Recognition of a terminase small subunit by an antibody Fv

The target is a terminase small subunit from Pseudomonadota: MRPRNEEASMLSRELDILMGERQRLLEVVGAAAALIASLDSRALPPTAVKSADLVATSINALSDETLRDALAAVRAEIEDGEPDDGEREGERVVSH

The starting Fv, with VH and VL each numbered sequentially: VH: QVQLVQSGAEVKKPGESVKVSCKASGYSFIIFKMHWVRQAPGQGLEWMGWIQALLGKIQYNEKFKGRVTITADKSTSTAYMELSSLRSEDTAVYYCARVFLRTAYWGQGTTVTVSS VL: DIQMTQSPSSLSASVGDRVTITCKASQNVDDYLAWYQQKPGKAPKLLISSATYLQSGVPSRFSGSGSGTDFTLTISSLQPEDFATYFCQQDYSYPYTFGQGTKVEIK

Backbone model:
């Protein structure tokens, strides 16, 4: 077994781990962005308002490139949502 | 820093259309709703509708009965509001606003005057 | 449509006075009620969301209360910069609607 082959195998394994972690983080960010976009903020329980604001503020701090990558990572779920001219999906639903 | 910059004042005749633009910067334009609100001289505020570009969702105030069209251009981060079949009662200042949770940012307003 | 009725339509008060403005909805809006301040020639400024939540950067002399149909904006000690028109707005159901406004004038 050559040391060069072991080093290349270790670097390849480390790269795979880092790329996997990056992909998972982008998926979380993309899902969070879609959540904020669909969120009726007035329906939030009071205990969630500060956390939702922090999520929105954190997303606004991302570079355009990172946000674009994150949205691409969840694109199939976002784009399966129907386009809507005048539907009421953005209106808060009162429940009893 | 968040900025909403609207197009300039317009003078129109009854029956014409007007299209007001609102260019957003300093935040992620496509994930937040952009509202349109108008105010006639000496009067209160009237909500016209909103657009959310990411999900393609739009909501209109039914009062305008299809005279209003709200659109967005994702590539320029610009929202548009077009009002057709103008009447003298449509004379107002038109605002765009981004409202989410405890934050609100308003454009400077666009004065539209409809006179014969 | 949900009608939002403000009282009074105008008032005059001295610096330091406690000012109370009321807003009544024609039907239940839970706590989906915002308060705006507007000065002449300027866009509205959000003061309070969800009936009671003070906007960042708004002085603590402003407070909101109420739920359902009856809401109150209070200025505990009126300042010269509080001369403005105040609007309530419901965002419970479409169309979103505003009160007619309350003009606060300083004596």
């Amino acid at each position: 077994m050559r040391p060069r082959n072991e080093e290349a195998s270790m670097l390849s394994r480390e790269l795979d781990i880092l790329m996997g972690e990056r992909q998972r983080l982008l998926e979380v960010v993309g899902a969070a962005a879609a959540l904020i976009a669909s969120l009726d903020s007035r329906a939030l329980p009071p205990t969630a308002v500060k956390s939702a604001d922090l999520v929105a503020t954190s997303i606004n701090a991302l570079s355009d490139e990172t946000l674009r990558d994150a949205l691409a990572a969840v694109r199939a779920e976002i784009e399966d949502g129907e386009p809507d001219d005048g539907e009421r999906e953005g209106e808060r639903v009162v429940s009893h | 820093q968040v900025q909403l910059v609207q197009s300039g004042a317009e003078v129109k005749k009854p029956g014409e259309s007007v299209k007001v633009s609102c260019k957003a910067s300093g935040y992620s334009f496509i994930i937040f709703k952009m509202h349109w609100v108008r105010q006639a001289p000496g009067q209160g505020l009237e909500w016209m509708g909103w657009i959310q570009a990411l999900l393609g969702k739009i909501q209109y105030n039914e009062k305008f009965k299809g005279r209003v069209t709200i659109t967005a251009d994702k590539s320029t981060s610009t929202a548009y509001m077009e009002l057709s079949s103008l009447r003298s009662e449509d004379t107002a200042v038109y605002y765009c606003a981004r409202v989410f949770l405890r934050t609100a940012y308003w454009g400077q307003g666009t004065t539209v005057t409809v006179s014969s | 449509d949900i009608q939002m009725t403000q009282s009074p339509s105008s008032l005059s008060a001295s610096v330091g006075d406690r000012v109370t403005i009321t807003c009544k909805a024609s039907q239940n809006v839970d706590d989906y009620l915002a308060w705006y301040q507007q000065k002449p020639g300027k866009a509205p400024k959000l003061l309070i969301s969800s009936a009671t939540y003070l906007q960042s950067g708004v002085p603590s002399r402003f407070s909101g209360s109420g739920s359902g149909t009856d809401f109150t904006l209070t200025i505990s000690s009126l300042q010269p910069e509080d001369f403005a028109t105040y609007f309530c707005q419901q965002d419970y159901s479409y169309p979103y609607t505003f009160g007619q406004g309350t003009k606060v004038e300083i004596k």

All structures and binding effects described here are computed rather than measured.

The first variant is VH p.Phe100Leu + VL p.Asp30Asn. VH Phe100, in CDR-H3, rests against target Ile36, Leu39 and Ala56, while VL Asp30, in CDR-L1, has no lasting contact. This variant is predicted to be a weaker binder than the starting design, which remains the reference. No reliable pose emerges. Leucine may cover the hydrophobic patch less fully than the ring, although the VL mutation could also contribute.

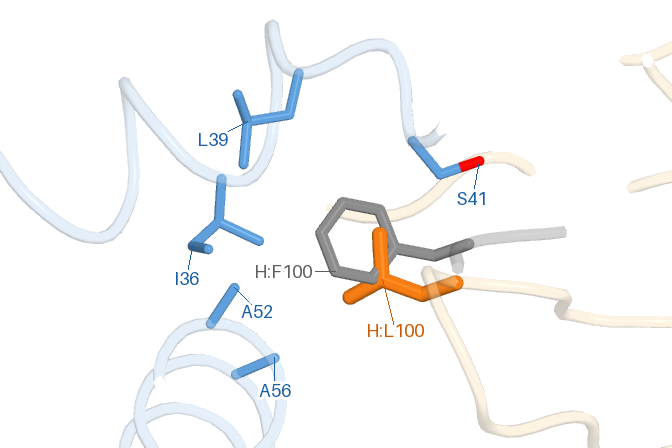
VH p.Phe100Leu, with the old side chain in gray, the new one in orange, and target residues including Ile36, Leu39 and Ala56 in blue. These views use one predicted model apiece and draw its polar contacts as dashes; the discussion ignores those that don't recur across predictions.

VL p.Tyr96Arg replaces a CDR-L3 tyrosine that only grazes target Arg42. The variant is expected to bind more strongly and becomes the reference. The arginine has no steady partner, but the Fv shifts: VH Ser28 adds a hydrogen bond to target Asn60, and VH Leu101 meets target Leu44. The benefit may therefore be indirect.

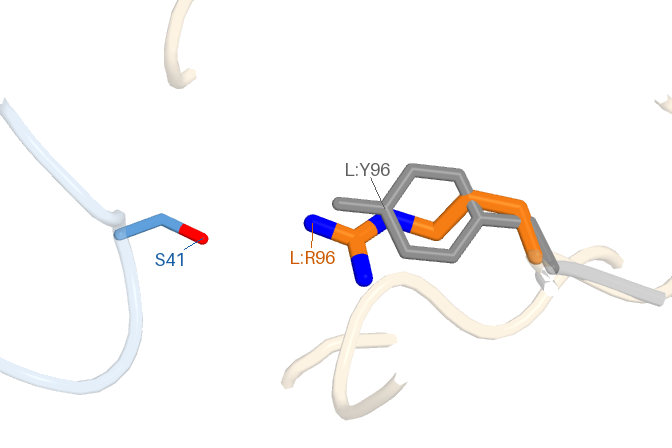
VL p.Tyr96Arg near target Ser41, with the old binder laid onto the new pose.

VH p.Lys33Phe alters a CDR-H1 lysine in marginal contact with target Leu39. The model suggests that this leaves affinity far lower than before, and it cannot place the Fv with confidence. A rigid, uncharged ring may fit poorly where a flexible, charged side chain is accommodated.

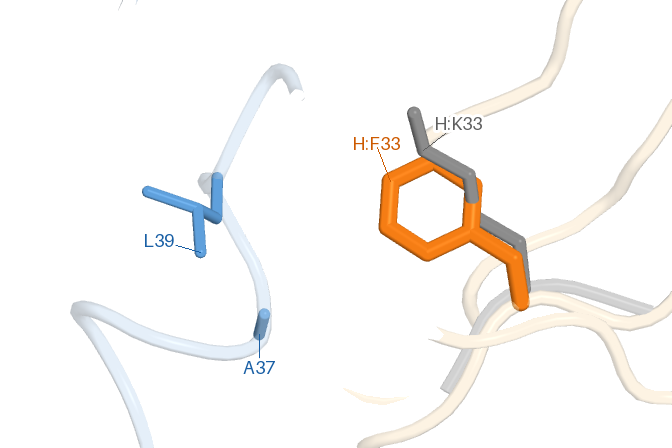
VH p.Lys33Phe laid onto the earlier pose, beside target Ala37 and Leu39.

In VH p.Ser28Gly + VL p.Tyr32Arg, the CDR-H1 serine being replaced hydrogen-bonds to target Asn60 through both backbone and side chain. The CDR-L1 tyrosine lies against target Arg42 and bonds to its backbone. The variant is a weaker predicted binder than the reference. VL Arg32 bonds to the backbone of target Ser41 and Arg42, but VH Gly28 only brushes target Asn60 and Leu67, and VH Phe32 also leaves Asn60. A looser hold on that asparagine is one plausible cause.

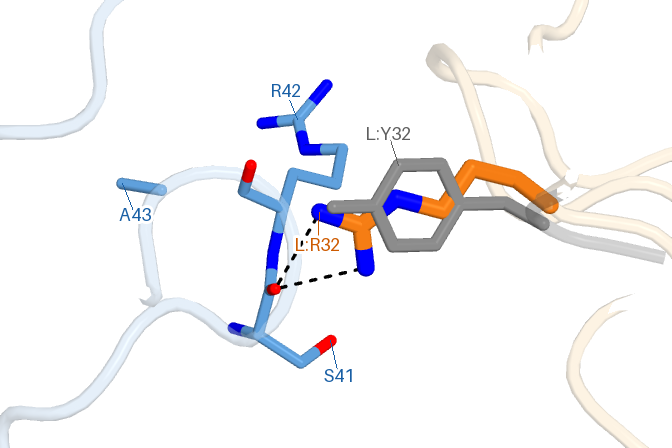
VL p.Tyr32Arg beside target Ser41, Arg42 and Ala43, with the old binder laid onto the new pose.

VH p.Lys33Val + VL p.Ser93Trp changes the lysine near target Leu39 and a CDR-L3 serine at the edge of target Arg42. By prediction, the variant probably binds less strongly. Neither new residue engages the target steadily, and in the shifted pose VH Leu55 loses target Ser38. The result fits a preference for lysine at VH position 33, though the tryptophan may share responsibility.

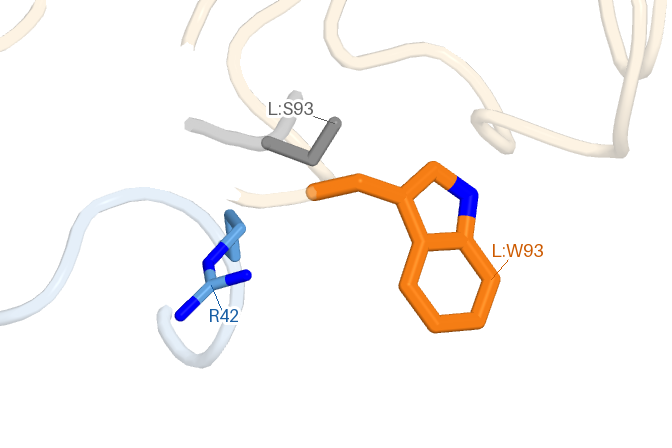
VL p.Ser93Trp near target Arg42.

VL p.Ser49Val + VL p.Asp91Glu replaces a framework serine without a regular partner and a CDR-L3 aspartate that, in the reference, hydrogen-bonds to target Ser41. The model suggests that the pair raises affinity, and both mutations enter the reference. Both new side chains lie against target Arg42, and the glutamate forms a salt bridge with it. VH Leu101 gains backbone hydrogen bonds to target Ser41 and Arg42, while some packing is lost, including that on target Leu39 and Leu44. The longer acid may reach the arginine more easily as valine supports it, but their contributions cannot be separated.

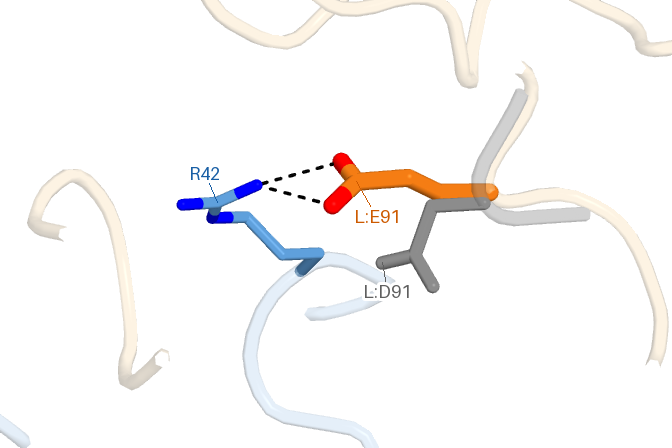
VL p.Asp91Glu and target Arg42, with the old binder laid onto the new pose.

VH p.Gly56Asp + VH p.Arg102His alters a CDR-H2 glycine with no lasting contact and a CDR-H3 arginine lying against target Val49. In predicted binding, the variant is about the same as the reference, and it is not carried forward. Histidine keeps the Val49 contact, aspartate grazes target Val94, and VL Tyr53 reaches target Pro46. Packing at VH position 102 may matter more than a full positive charge.

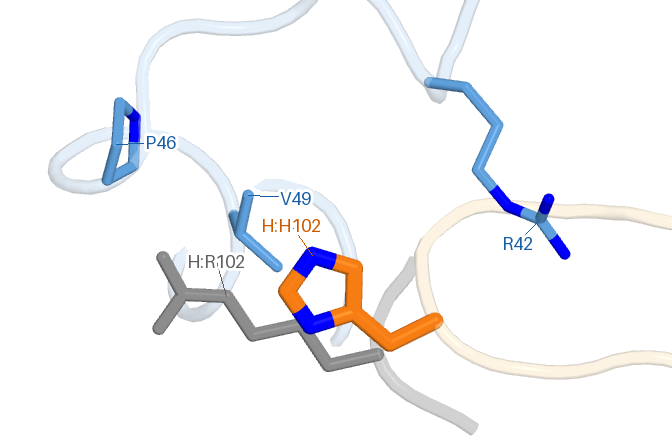
VH p.Arg102His with target Arg42, Pro46 and Val49.

VH p.Val99Leu + VH p.Leu101Asp falls within CDR-H3. The valine touches target Arg42; the leucine sits against target Ser41, Ala52 and Asp53, with its backbone bonded to Ser41 and Arg42. The variant is expected to bind much less strongly, and no dependable pose is found. Aspartate would remove nonpolar surface and put a negative charge beside target Asp53, a likely penalty, though the larger residue at VH position 99 may add to it.

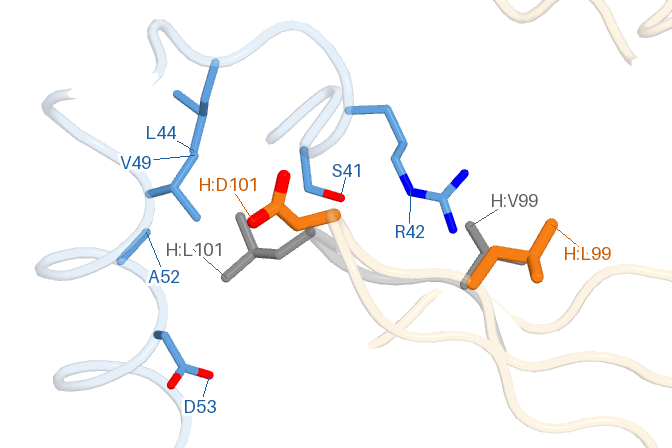
VH p.Val99Leu + VH p.Leu101Asp laid onto the earlier pose, near target Ser41, Arg42, Ala52 and Asp53.

VH p.Leu55Tyr + VH p.Phe100Leu changes a CDR-H2 leucine covering target Ala37 and Ser38, and the phenylalanine now seated on target Ile36, Ser41 and Ala56. The model puts affinity far below that of the reference and leaves the pose uncertain. Loss of the CDR-H3 ring is again suspect, and tyrosine may also be too bulky for the leucine's place.

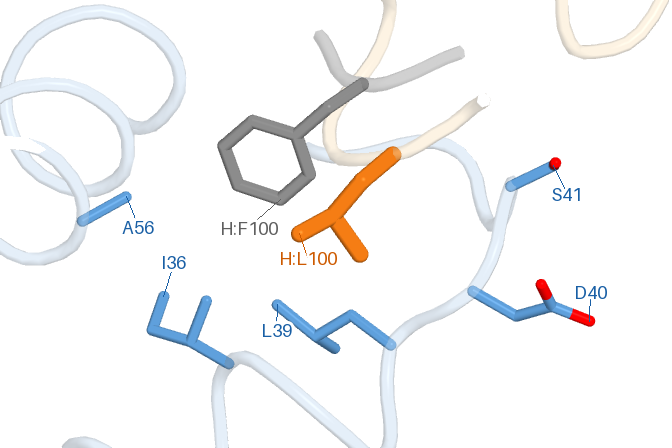
VH p.Phe100Leu among target Ile36, Leu39, Asp40, Ser41 and Ala56.

VH p.Arg102Ile changes only the arginine that rests on target Val49. This variant is predicted to be a much weaker binder than the reference. The pose moves, and isoleucine makes only glancing contact with target Val49 and Asp53. Hydrophobicity alone seems insufficient: a short, β-branched side chain may be unable to pack as arginine and histidine do.

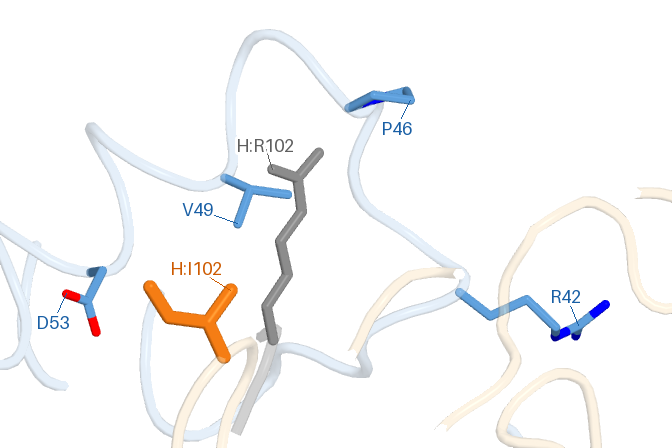
VH p.Arg102Ile with target Arg42, Pro46, Val49 and Asp53.

VH p.Ile58Leu + VH p.Thr103Trp replaces a CDR-H2 isoleucine that skims target Val93, Val94 and Ser95, and a CDR-H3 threonine whose backbone bonds to target Arg42. The calculation indicates that the variant probably binds far less strongly. Leucine has no stable contact, and tryptophan meets target Asp53 without keeping the Arg42 bond. Despite some new packing elsewhere, VH Gln52 and Leu55 lose target Ala37. The large indole may push the Fv out of register.

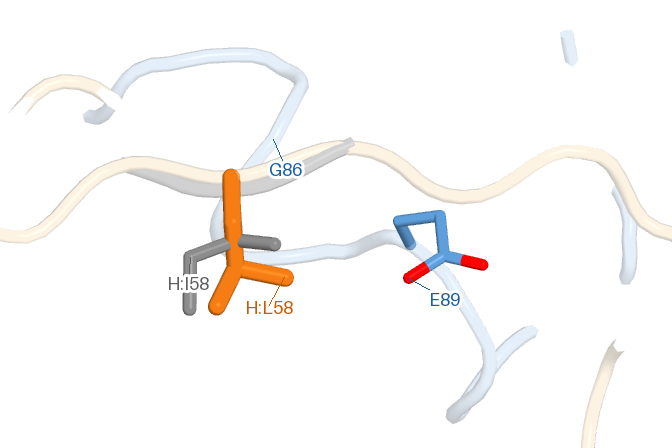
VH p.Ile58Leu near target Gly86 and Glu89, with the old binder laid onto the new pose.

VH p.Gly56Glu + VH p.Phe100Ile alters the unengaged glycine and the ring on target Ile36, Ser41 and Ala56. The model suggests that affinity falls steeply. Neither replacement holds a contact, and VH Leu55 leaves target Ala37 and Ser38, although VH Tyr27 gains a hydrogen bond to target Asp53. Since an earlier variant tolerates an acid at VH position 56, the missing ring is the likelier cause.

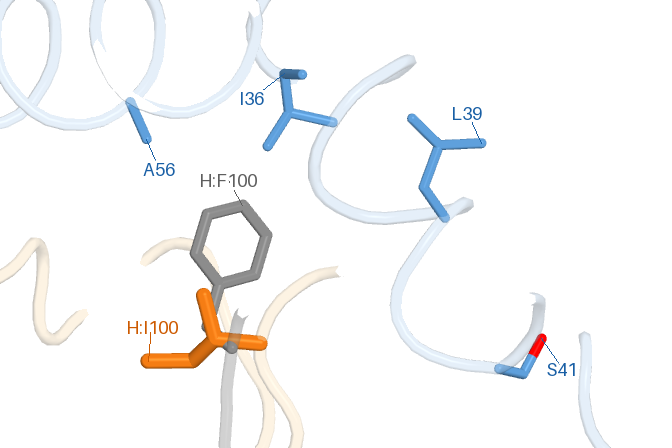
VH p.Phe100Ile with target Ile36, Leu39, Ser41 and Ala56.

VH p.Tyr27Val + VH p.Phe100Lys removes a CDR-H1 tyrosine now only lightly touching target Asn60, along with the same phenylalanine. The variant is a far weaker predicted binder than the reference, with no trustworthy pose. Burying a charge against target Ile36 and Ala56 would probably be costly, although the effect of valine is not separately known.

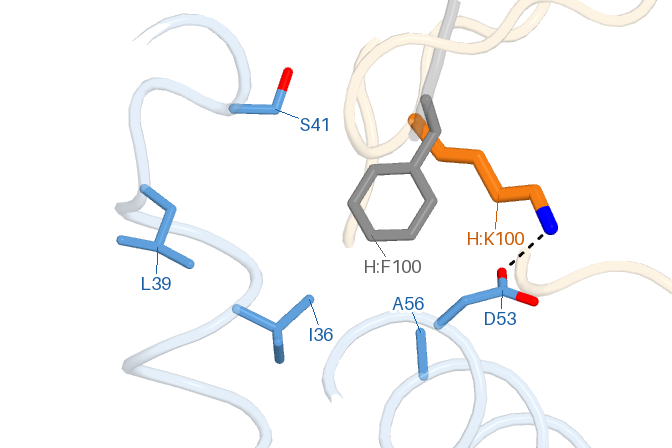
VH p.Phe100Lys near target Ile36, Leu39, Ser41, Asp53 and Ala56.

VH p.Leu54Phe + VH p.Arg102Pro changes a CDR-H2 leucine on target Ala37 and Leu71, and the arginine on target Val49. The variant is expected to bind much less strongly. Phenylalanine spreads over target Gly30, Ala33, Ala70 and Leu71, but proline scarcely reaches Val49, and VH Ser28 loses a hydrogen bond to target Asn60. Proline may distort CDR-H3, or the larger ring may displace the neighboring loops.

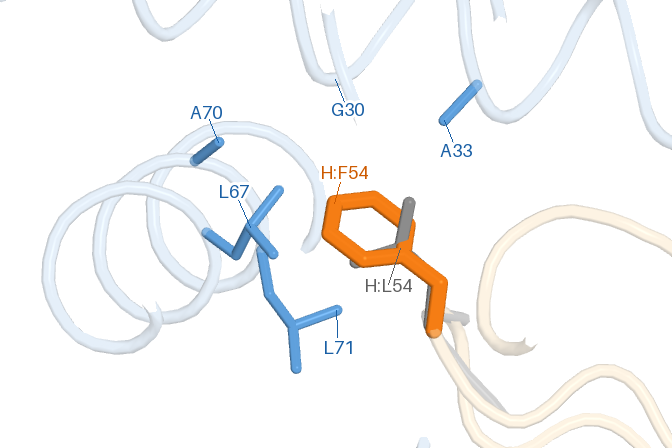
VH p.Leu54Phe near target Gly30, Ala33, Ala70 and Leu71, with the old binder laid onto the new pose.

VH p.Val99Pro + VH p.Phe100Leu replaces adjacent residues, the first touching target Arg42 and the second target Ile36, Ser41 and Ala56. The model suggests that this leaves affinity far lower, and it offers no convincing pose. A constrained backbone may compound the loss of aromatic packing.

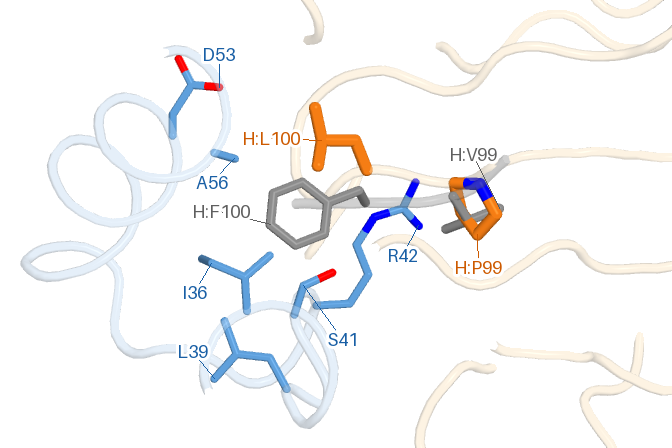
VH p.Val99Pro + VH p.Phe100Leu laid onto the earlier pose, near target Ile36, Ser41, Arg42 and Ala56.

VH p.Ala53Leu + VH p.Gly56Val enlarges two CDR-H2 residues that lack steady contacts. The variant is computed to be a weaker binder than the reference. Valine reaches target Val93, while leucine finds no partner. Among other rearrangements, VH Ile31 loses target Ile59 and VH Leu101 loses its backbone bond to target Ser41. The added bulk may trade central contacts for less useful ones.

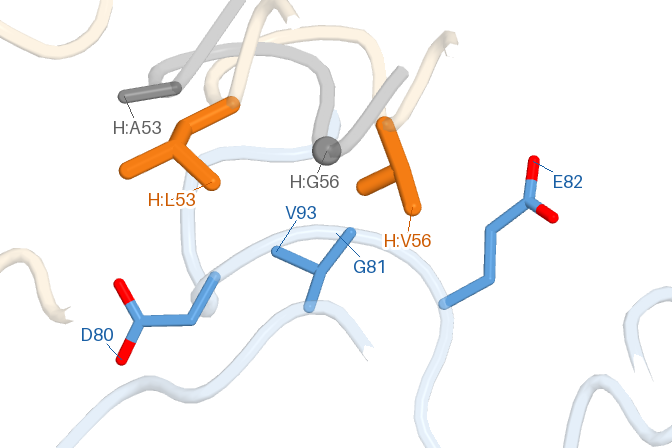
VH p.Ala53Leu + VH p.Gly56Val with target Asp80, Gly81, Glu82 and Val93.

VH p.Ser28Thr + VH p.Gln52Val changes the serine bonded to target Asn60 and a CDR-H2 glutamine lying on target Ala37. The variant is predicted to bind more strongly and becomes the reference. Threonine keeps the hydrogen bonds and adds packing against Asn60, valine stays on Ala37, and VH Lys33 now bonds to the backbone of target Leu39. Either the extra methyl group or a compact nonpolar partner for the alanine could account for the gain.

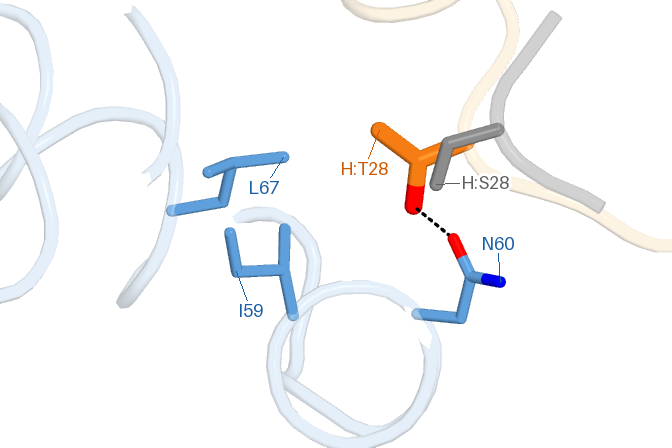
VH p.Ser28Thr with target Ile59, Asn60 and Leu67.

The best design overall carries VH p.Ser28Thr + VH p.Gln52Val + VL p.Ser49Val + VL p.Asp91Glu + VL p.Tyr96Arg. It is predicted to bind far better than the starting Fv, with a confidently modelled interface.

Its sequence is: VH: QVQLVQSGAEVKKPGESVKVSCKASGYTFIIFKMHWVRQAPGQGLEWMGWIVALLGKIQYNEKFKGRVTITADKSTSTAYMELSSLRSEDTAVYYCARVFLRTAYWGQGTTVTVSS VL: DIQMTQSPSSLSASVGDRVTITCKASQNVDDYLAWYQQKPGKAPKLLIVSATYLQSGVPSRFSGSGSGTDFTLTISSLQPEDFATYFCQQEYSYPRTFGQGTKVEIK

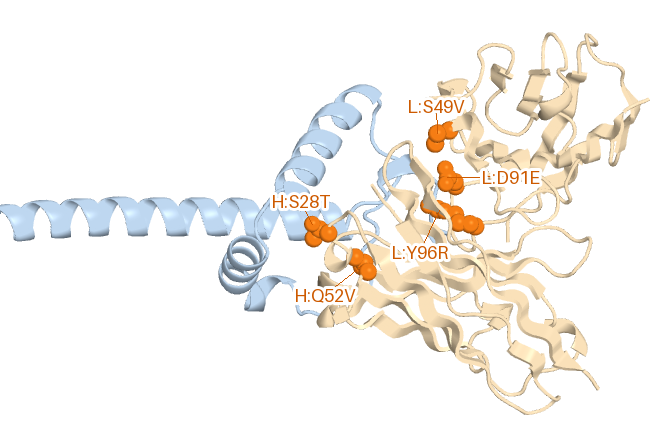
The whole final complex, with the target in pale blue, the binder in pale orange and side chains that differ from the start as orange spheres.

For this target, the predictions favor a hydrophobic center bordered by polar anchors. In CDR-H3, VH Phe100 covers target Ile36 and Ala56, and VH Leu101 lies on target Val49, Ala52 and Asp53. Every variant lacking that phenylalanine fares worse, although each carries a second mutation. VH Ile31 and Phe32 extend the cover over target Ile36, while the aliphatic VH Val52, Leu54 and Leu55 gather around target Ala37.

At one border, target Arg42 takes a salt bridge from VL Glu91 and backbone hydrogen bonds from VH Leu101 and Thr103. At another, target Asn60 suits a small hydroxyl-bearing residue at VH position 28. Two basic residues with little initial contact are also favored: VH Lys33 bonds to the backbone of target Leu39, and VL Arg96 ultimately pairs with target Asp40, despite the like charge of target Arg88 nearby. VH position 102 appears to need a side chain that stays on target Val49, as arginine and histidine do.

The predictions disfavor phenylalanine at VH position 33 and isoleucine at 102. With less certainty, because the mutations come in pairs, they also argue against charge at VH positions 100 and 101, proline within CDR-H3, and added hydrophobic bulk in CDR-H2 or at VH position 103.